# Side-chain substitutions in an antibody Fv directed at a Pseudomonas lipoprotein

A tryptophan at the end of a β-strand, followed directly by a glycine, was the most distinctive residue of the site examined here. The target was a J517_1871 family lipoprotein from Pseudomonas, possibly a single domain of it, and the binder was an antibody Fv.

Target sequence: MRAIALFIAAATLAGCTMPFDDLRNNDFVSVQPQPAPSDIAGVWTGSAGPYLMTLIINSDGTGSHCYTWGESNVLERLKFDGNQVRIQDGSRLKVYRSGYQLIGQAPYTGSQPINFVQDSNLANASVYCAKNL

Starting Fv: VH: DVQLQESGPSLVKPSQTLSLTCSVTGDFHFFSLWSWIRKFPGNRLEYMGYVDHKGDIKYNPSLKSRISITRDTSKNQYYLDLNSVTTEDTATYYCANGGSPYWGQGTLVTVSA VL: DIVLTQSPATLSVTPGNSVSLSCRASQSIDKFLHWYQQKSHESPRLLIKAASMRESGIPSRFSGSGSGTDFTLSINSVETEDFGMYFCQQMYKGVSTFGGGTKLEIK

Here is the predicted structure of the unmutated complex.
């Protein structure tokens, strides 16, 4: 009963390709939340391609990131680090105000900004996010 | 900024394969659904399918036996192959980034003998 | 498969008047309904995303509302450049689908 030994050897070989190095380098736990300016703090909803997402950014820099895509629903923690929203999965959005909107910019060349609007009553949020935030 | 441009033949004979290329400028990996959409005579739009940033594919069930969508990330291009075309496949074909404002200009493909 | 039914098929309106266009889904699609305008020989132009969120650069006379199965695009004080086709699109689940369109034309 040692098919497990063969499985362990295969898992060791898979580790050499390191397809999840970004996840291993996720530093979210060590990120220290920084106070969010009053024009950044709040509840923000934006549509991003097939996703409808809501950010809650508390004044102490803690918060929540929620999105829905079809039947897929994700609720994660976020931390504001002074200019970026750091998401529990390791992703990041640089955030700034432009008029009534909060703009989120991924750190990749050619990425398009995500336009968020204030949504303190969650009226624009997905059903899942409105229920679970 | 993202720009999309369709290229390929404007005339295809029945029973042949329609092959189109979408060339993309800009690289919007986050939330990218690299889509093909067609507009028939009479102003009906049909979403044909997509390939996403992870390489996952979804096809319109009405086309799934005839359609293939593939990508080449090194060229920043993705492709449509539609097999066994008939005159009913005559349409303007668009590439688009699904759920966003980015559409190509469209290319008219006529299927006739 | 999610069917979107747009009504009316054609709206004739005098510029300056307001109109509402309807899109009904065969099942709930949450807020995952987008509105497009398409003029002759042009690509579709995104107006409203996620039922009510106006796309950047779209005039404020365009607004969207609804959730679940019933959705409305409103155009206050129609201008001459607003004539053309209007489509709704769902991106809730499965492969996206479009409505059959509403033609907005001068009365």
């Amino acid at each position: 009963m040692r098919a497990i030994a063969l499985f362990i050897a295969a898992a060791t070989l898979a580790g050499c390709t390191m397809p999840f190095d970004d996840l291993r380098n996720n530093d979210f736990v060590s990120v220290q939340p920084q106070p969010a300016p009053s024009d950044i703090a709040g509840v923000w909803t934006g549509s991003a391609g097939p996703y409808l997402m809501t950010l809650i950014i508390n004044s102490d820099g803690t918060g929540s990131h929620c999105y829905t895509w079809g039947e897929s629903n994700v609720l994660e923690r976020l931390k504001f680090d002074g200019n970026q929203v750091r998401i529990q999965d390791g992703s990041r959005l640089k955030v700034y105000r432009s008029g009534y909107q909060l703009i989120g910019q991924a750190p990749y060349t050619g990425s398009q900004p995500i336009n968020f609007v204030q949504d303190s009553n969650l009226a624009n949020a997905s059903v899942y996010c409105a229920k679970n935030l | 900024d993202v720009q999309l441009q369709e290229s390929g033949p404007s005339l295809v004979k029945p029973s042949q394969t329609l092959s189109l290329t979408c060339s993309v400028t800009g690289d919007f990996h986050f939330f990218s659904l690299w889509s093909w959409i067609r507009k028939f005579p009479g102003n009906r739009l049909e979403y044909m399918g997509y390939v996403d940033h992870k390489g996952d594919i979804k096809y319109n069930p009405s086309l799934k036996s005839r359609i293939s969508i593939t990508r080449d990330t090194s060229k920043n291009q993705y492709y449509l192959d539609l097999n066994s075309v008939t005159t009913e496949d005559t349409a303007t074909y668009y590439c688009a980034n699904g759920g966003s404002p980015y559409w190509g200009q469209g290319t008219l493909v006529t299927v006739s003998a | 498969d999610i069917v979107l039914t747009q009504s009316p098929a054609t709206l004739s309106v005098t510029p300056g008047n307001s109109v509402s266009l309807s899109c009904r889904a065969s099942q709930s699609i949450d807020k995952f309904l987008h509105w497009y305008q398409q003029k002759s020989h042009e690509s579709p132009r995104l107006l409203i995303k996620a039922a009510s969120m106006r796309e950047s650069g779209i005039p404020s006379r365009f607004s969207g509302s609804g959730s679940g199965t019933d959705f409305t695009l409103s155009i206050n004080s129609v201008e001459t450049e607003d004539f053309g086709m209007y489509f709704c699109q769902q991106m809730y689940k499965g492969v996206s689908t479009f409505g059959g369109g509403t033609k907005l034309e001068i009365k």

All structures and effects on binding were computed, and none was measured experimentally. Binder residues are prefixed HC (heavy chain) or LC (light chain), unprefixed residues belong to the target, and numbering runs sequentially along each chain. Each variant was built from and compared with the best design up to that point, termed the reference.

## HC Tyr102→Phe and LC Phe32→Asn

The variant carrying HC Tyr102→Phe and LC Phe32→Asn was predicted to bind far less tightly than the reference and was discarded. HC Tyr102, in CDR-H3, had hydrogen-bonded to Gln112, while LC Phe32, in CDR-L1, had rested against Leu52 and Thr68. The variant could not be placed reliably on the target, so loss of the hydroxyl and loss of the nonpolar ring remained only possible causes.

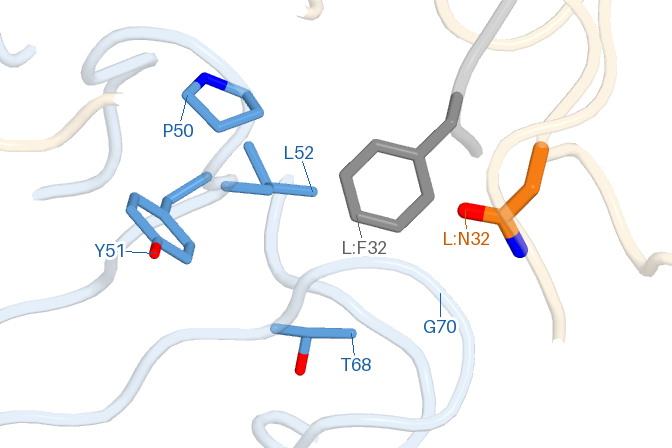
LC Phe32→Asn, with the old side chain in gray, the new one in orange, and target residues including Leu52 and Thr68 in blue. In every panel, a dashed line is a polar contact in that particular model; the discussion ignores those that don't recur across predictions.

## HC Phe28→Leu, HC Tyr102→Asp and LC Phe32→Ala

With HC Phe28→Leu, HC Tyr102→Asp and LC Phe32→Ala, predicted affinity fell below that of the reference, which was retained. HC Phe28, in CDR-H1, had contacted Gln112, but leucine found no stable partner. HC Asp102 only grazed Gln112, without the hydrogen bond, and LC Ala32 no longer reached Leu52 or Thr68. Any of the three smaller side chains could have contributed.

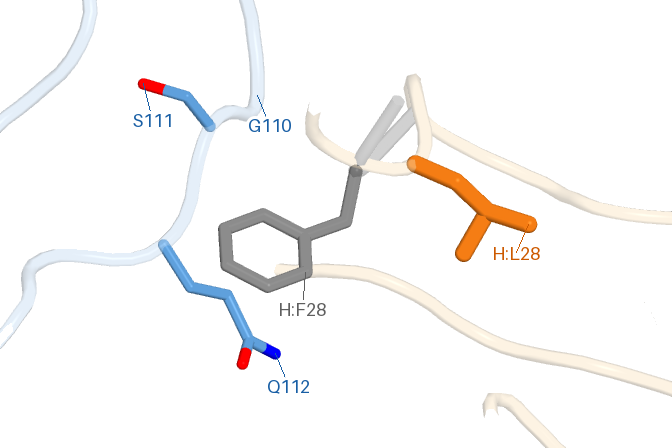
HC Phe28→Leu beside target Gly110, Ser111 and Gln112.

## HC Asp27→Glu

The binder was changed by HC Asp27→Glu, with essentially no net effect on computed binding, and the substitution was not kept. The CDR-H1 aspartate had skimmed Thr109, Gly110 and Ser111. Glutamate, one methylene longer, lay against Gly110 and hydrogen-bonded to its backbone, while its own backbone bonded to Gln112. HC Phe30 also gained contact with Phe7. These additions brought no evident benefit, perhaps because exposed hydrogen bonds largely replace bonds to water.

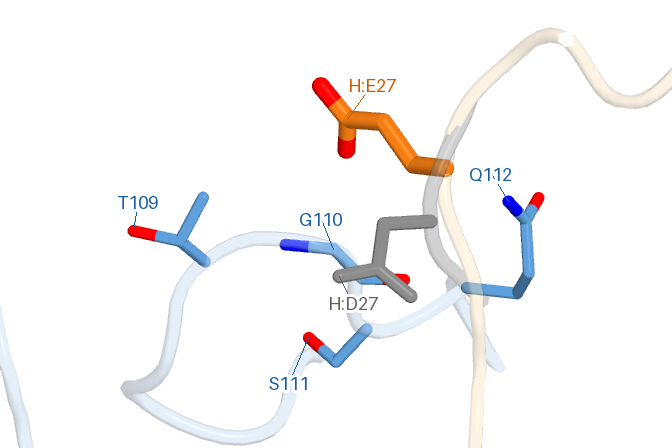
HC Asp27→Glu beside target Thr109, Gly110, Ser111 and Gln112.

## HC Leu33→Ala, LC Asp30→Ser and LC Phe32→Leu

The combination of HC Leu33→Ala, LC Asp30→Ser and LC Phe32→Leu was of interest because it impaired predicted binding, leaving the reference in place. LC Asp30 had contacted Ser126 and Val127 and hydrogen-bonded to the Val127 backbone, whereas serine scarcely reached either. HC Ala33 kept the contact with Pro50 and added Trp69, and LC Leu32 still met Leu52 and Thr68.

As the binder shifted, CDR-H1 gained scattered contacts and lost one with Ala48. Hydrogen bonds from LC Lys31 to the Ala125 backbone and from LC Ser52 to Asn124 also disappeared, suggesting a weaker hold on this segment of the target.

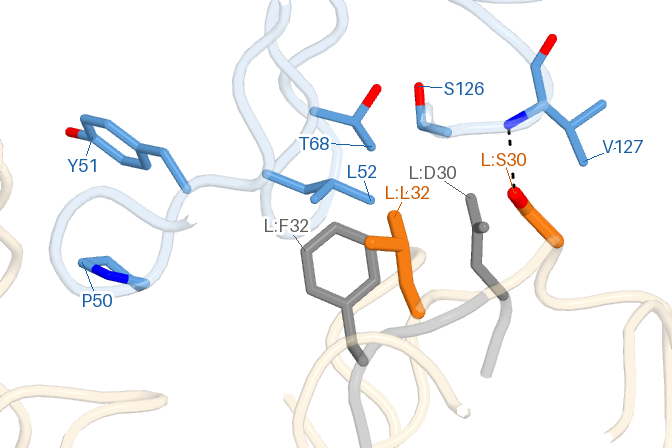
LC Asp30→Ser and LC Phe32→Leu near target Leu52, Thr68, Ser126 and Val127.

## LC Phe32→Tyr and LC Lys93→Tyr

LC Phe32→Tyr with LC Lys93→Tyr was judged a large loss for predicted binding and was rejected. The first added a hydroxyl to the ring adjoining Leu52 and Thr68, and the second removed the CDR-L3 charge that had formed a salt bridge with Glu71. No dependable model of the complex emerged to distinguish their effects.

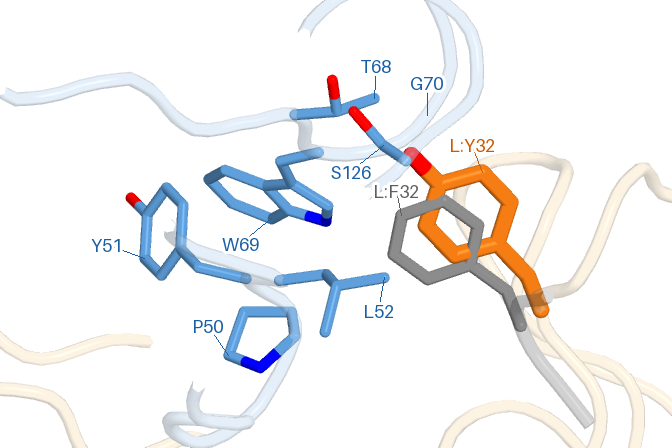
LC Phe32→Tyr, laid onto the reference pose, near target Leu52, Thr68 and Trp69.

## LC Met53→Lys

Against the reference, LC Met53→Lys was computed to bind worse and was dropped. The CDR-L2 methionine had covered Thr45 and Gly46, but lysine made no lasting contact, and the Fv adopted a different pose. This single substitution suggested that the strand surface there accommodated a charged side chain poorly.

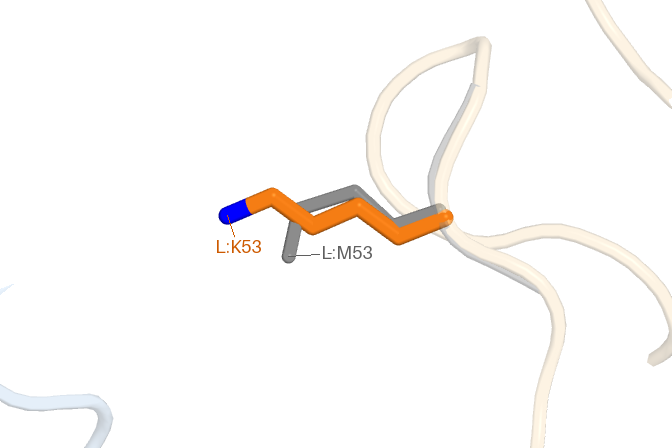
LC Met53→Lys, with the old binder laid onto the new pose and no target residue close enough to draw.

## HC Gly98→Met, LC Met53→Phe and LC Tyr92→Phe

The variant carrying HC Gly98→Met, LC Met53→Phe and LC Tyr92→Phe formed a tighter predicted complex and became the reference. LC Phe53 retained Thr45 and Gly46 and extended to Ser47, Leu52, Val117 and Asn124. A flat ring can lie close to a strand where glycine leaves the backbone uncovered.

HC Gly98 had brushed Gly49 and Pro50, but methionine held no stable contact. LC Phe92 lost the backbone hydrogen bond and most of the contact with Gly70, and in the shifted pose HC Phe31 left target Met53. LC Phe53 was therefore the likeliest contributor, although it was not tested alone.

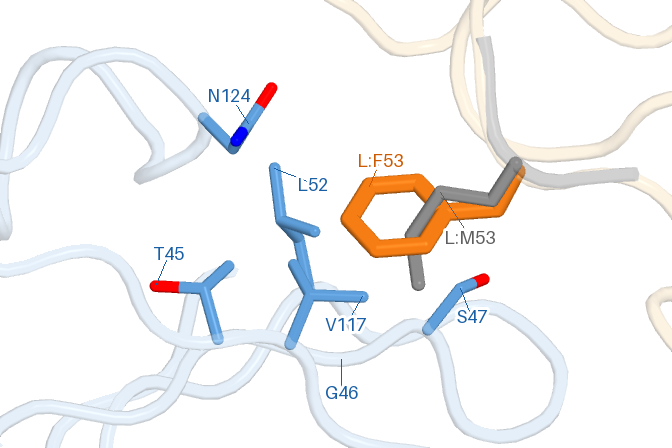
LC Met53→Phe, with the old binder laid onto the new pose, among target Thr45, Gly46, Ser47, Leu52, Val117 and Asn124.

## HC Leu33→Tyr, HC Tyr102→Asp and LC Asp30→Thr

With HC Leu33→Tyr, HC Tyr102→Asp and LC Asp30→Thr, expected affinity sank far below that of the reference, and none was adopted. In the reference, HC Leu33 contacted Trp69, HC Tyr102 bonded to Gln112, and LC Asp30 bonded to the Val127 backbone. The variant's placement was too uncertain for contacts to explain the loss.

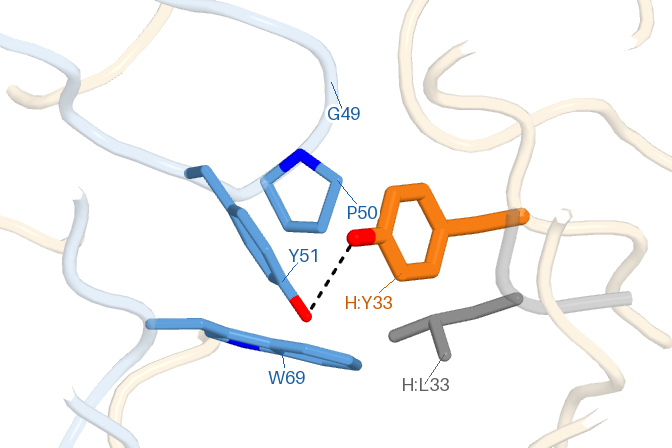
HC Leu33→Tyr near target Gly49, Pro50, Tyr51 and Trp69.

## HC Phe28→Ile, HC Tyr102→Ile and LC Phe32→Val

Introducing HC Phe28→Ile, HC Tyr102→Ile and LC Phe32→Val severely impaired modelled binding, so the reference stood. HC Phe28 by then had no persistent contact, but HC Tyr102 still engaged Gln112, and LC Phe32 still met Leu52 and Thr68. Shorter, β-branched side chains may have failed to replace these rings, though no reliable pose was available to show this.

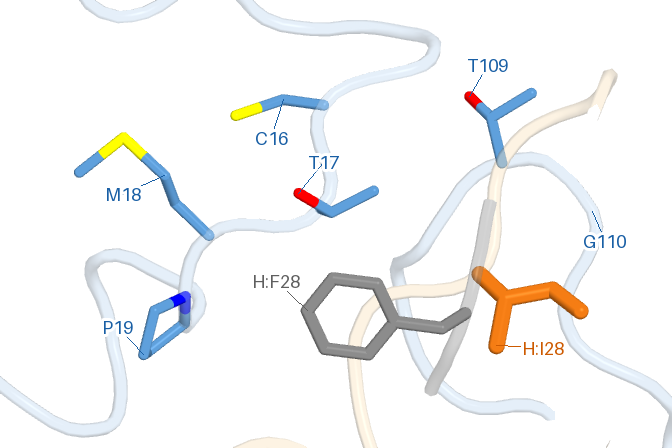
HC Phe28→Ile, laid onto the reference pose, near target Met18, Pro19, Thr109 and Gly110.

## HC Phe30→Asn and LC Met91→Tyr

The pairing of HC Phe30→Asn and LC Met91→Tyr merited attention because it greatly improved predicted binding, and both were carried forward. LC Met91, in CDR-L3, had lacked a stable partner, whereas tyrosine lay against Pro50 and hydrogen-bonded through its backbone to Trp69. Aromatic rings often associate favorably with proline. HC Asn30, like the phenylalanine before it, only grazed Tyr108.

The pose shifted, bringing LC Phe32 onto Trp69 and LC Phe92 onto Gly70, while LC Phe53 left Ser47. The contacts pointed toward LC Tyr91 without excluding a role for HC Asn30.

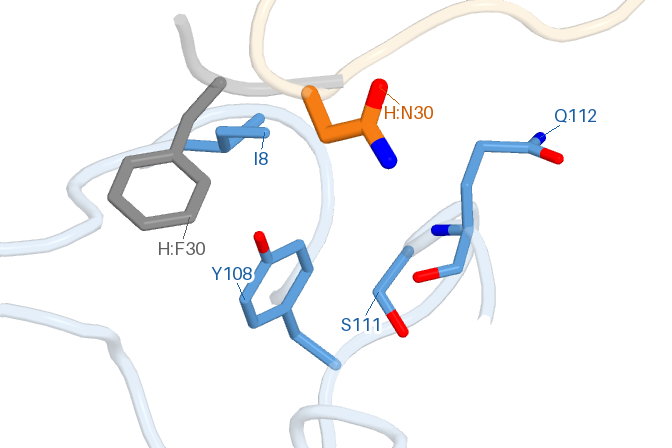
HC Phe30→Asn, with the old binder laid onto the new pose, near target Tyr108, Ser111 and Gln112.

## HC Tyr50→Leu, LC Lys31→His and LC Phe32→Ser

HC Tyr50→Leu, LC Lys31→His and LC Phe32→Ser together counted as a major setback for computed binding and were discarded. LC Lys31 had contacted Leu52, Asn124 and Ala125 and bonded to the backbones of Ala123 and Ala125. Histidine kept only Leu52, presumably lacking the reach of lysine's amine toward those carbonyls. LC Ser32 gave up Leu52, Thr68 and Trp69, while the CDR-H2 substitution removed only a marginal contact with Trp69.

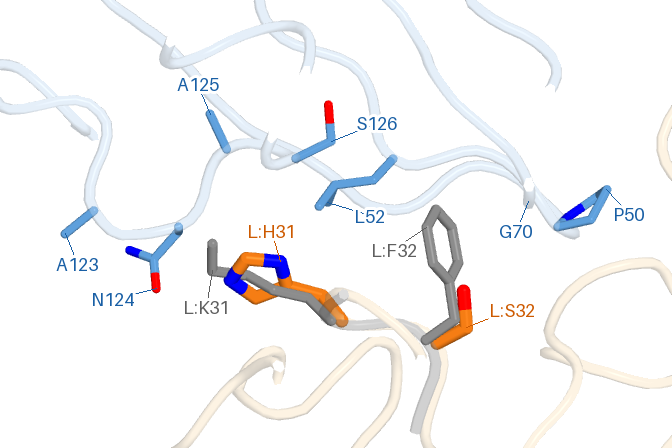
LC Lys31→His and LC Phe32→Ser near target Leu52, Ala123, Asn124 and Ala125.

## HC Phe31→Leu and LC Tyr91→Phe

Relative to the reference, the prediction for HC Phe31→Leu with LC Tyr91→Phe was far worse, and neither was retained. HC Phe31 had spanned Ala48, Gly49, Tyr51 and target Met53, but leucine merely brushed Gln112. LC Phe91 preserved the backbone hydrogen bond to Trp69 but leaned on that residue instead of Pro50. A new bond from the HC Asp27 backbone to Gln112 did not compensate, suggesting that coverage around Pro50 mattered more.

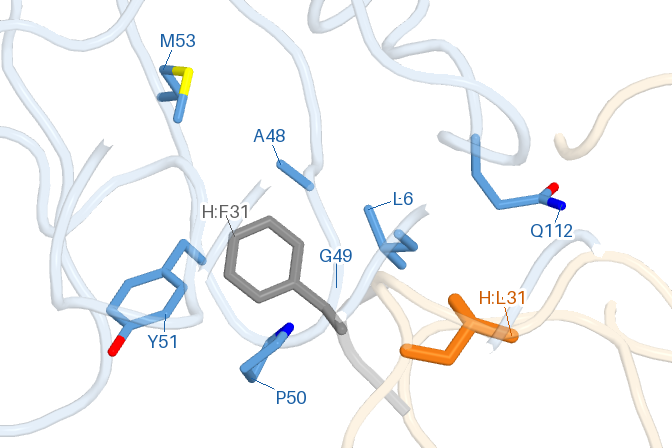
HC Phe31→Leu near target Ala48, Gly49, Tyr51, Met53 and Gln112.

## LC Phe53→Met and LC Tyr91→Ile

The variant carrying LC Phe53→Met and LC Tyr91→Ile was modelled as binding far less tightly than the reference and was set aside. Methionine kept Thr45 and Asn124 but lost Gly46, Leu52 and Val117, and LC Lys31 also left Leu52. LC Ile91 maintained both the Pro50 contact and the backbone bond to Trp69. The visible losses thus centered on LC position 53, although removing either ring could have been costly.

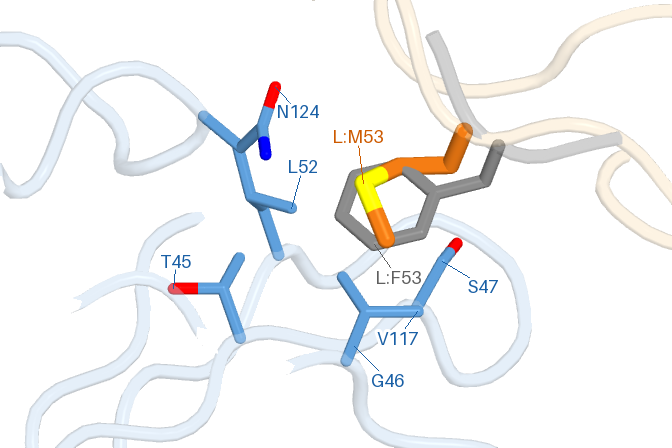
LC Phe53→Met among target Thr45, Gly46, Leu52, Val117 and Asn124.

## LC Gly94→Lys

With LC Gly94→Lys, predicted affinity rose above that of the reference, and the substitution was kept. Glycine had made no sustained contact from this CDR-L3 position, whereas lysine lay against Trp69. Its methylene chain plausibly covered the indole, perhaps aided by a cation–π attraction. HC Asn30 also gained contact with Ser111, and LC Phe92 with Glu71.

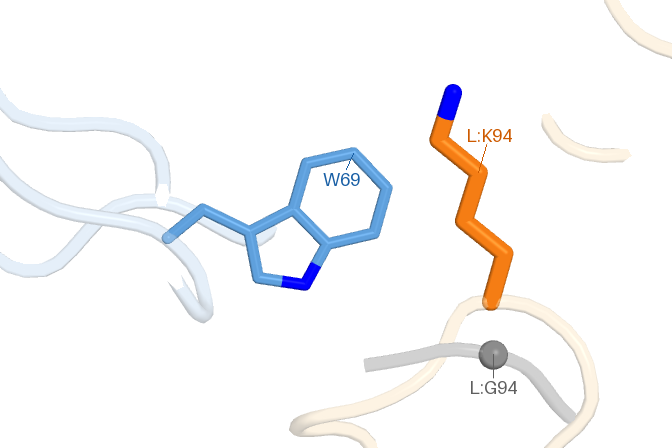
LC Gly94→Lys beside target Trp69.

## The resulting design and the preferences of the site

The best design combined HC Phe30→Asn, HC Gly98→Met, LC Met53→Phe, LC Met91→Tyr, LC Tyr92→Phe and LC Gly94→Lys. It was predicted to bind far better than the starting Fv, with a confidently modelled interface.

Final Fv: VH: DVQLQESGPSLVKPSQTLSLTCSVTGDFHNFSLWSWIRKFPGNRLEYMGYVDHKGDIKYNPSLKSRISITRDTSKNQYYLDLNSVTTEDTATYYCANMGSPYWGQGTLVTVSA VL: DIVLTQSPATLSVTPGNSVSLSCRASQSIDKFLHWYQQKSHESPRLLIKAASFRESGIPSRFSGSGSGTDFTLSINSVETEDFGMYFCQQYFKKVSTFGGGTKLEIK

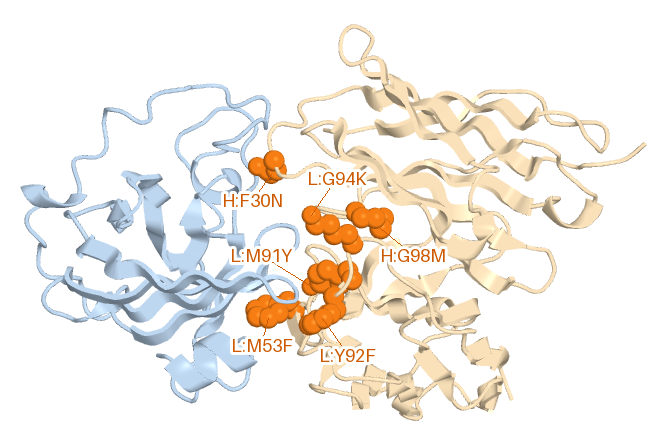
The whole final complex, with the target in pale blue, the binder in pale orange, and side chains that differ from the start as orange spheres.

The predictions favored an interface carried mainly by light-chain aromatics: LC Phe53 over Gly46, Leu52 and Val117, LC Phe32 against Leu52, Thr68 and Trp69, and LC Tyr91 on Pro50. Around these, they favored LC Lys94 along Trp69, the only gain isolated by a single substitution, and hydrogen-bonding side chains at LC Asp30, LC Lys31 and LC Ser52 for the segment from Ala123 to Val127. The final heavy-chain contacts were confined to CDR-H1, against Gly110, Ser111 and Gln112.

The predictions disfavored lysine at LC position 53. They also disfavored every variant that replaced LC Asp30, LC Lys31, LC Phe32, LC Phe53, LC Tyr91, HC Phe31 or HC Tyr102, although these were always changed alongside other residues. Overall, they favored preserving aromatic coverage and hydrogen bonds to the backbone around Ala125, while extra hydrogen bonds near Gly110 offered no clear advantage.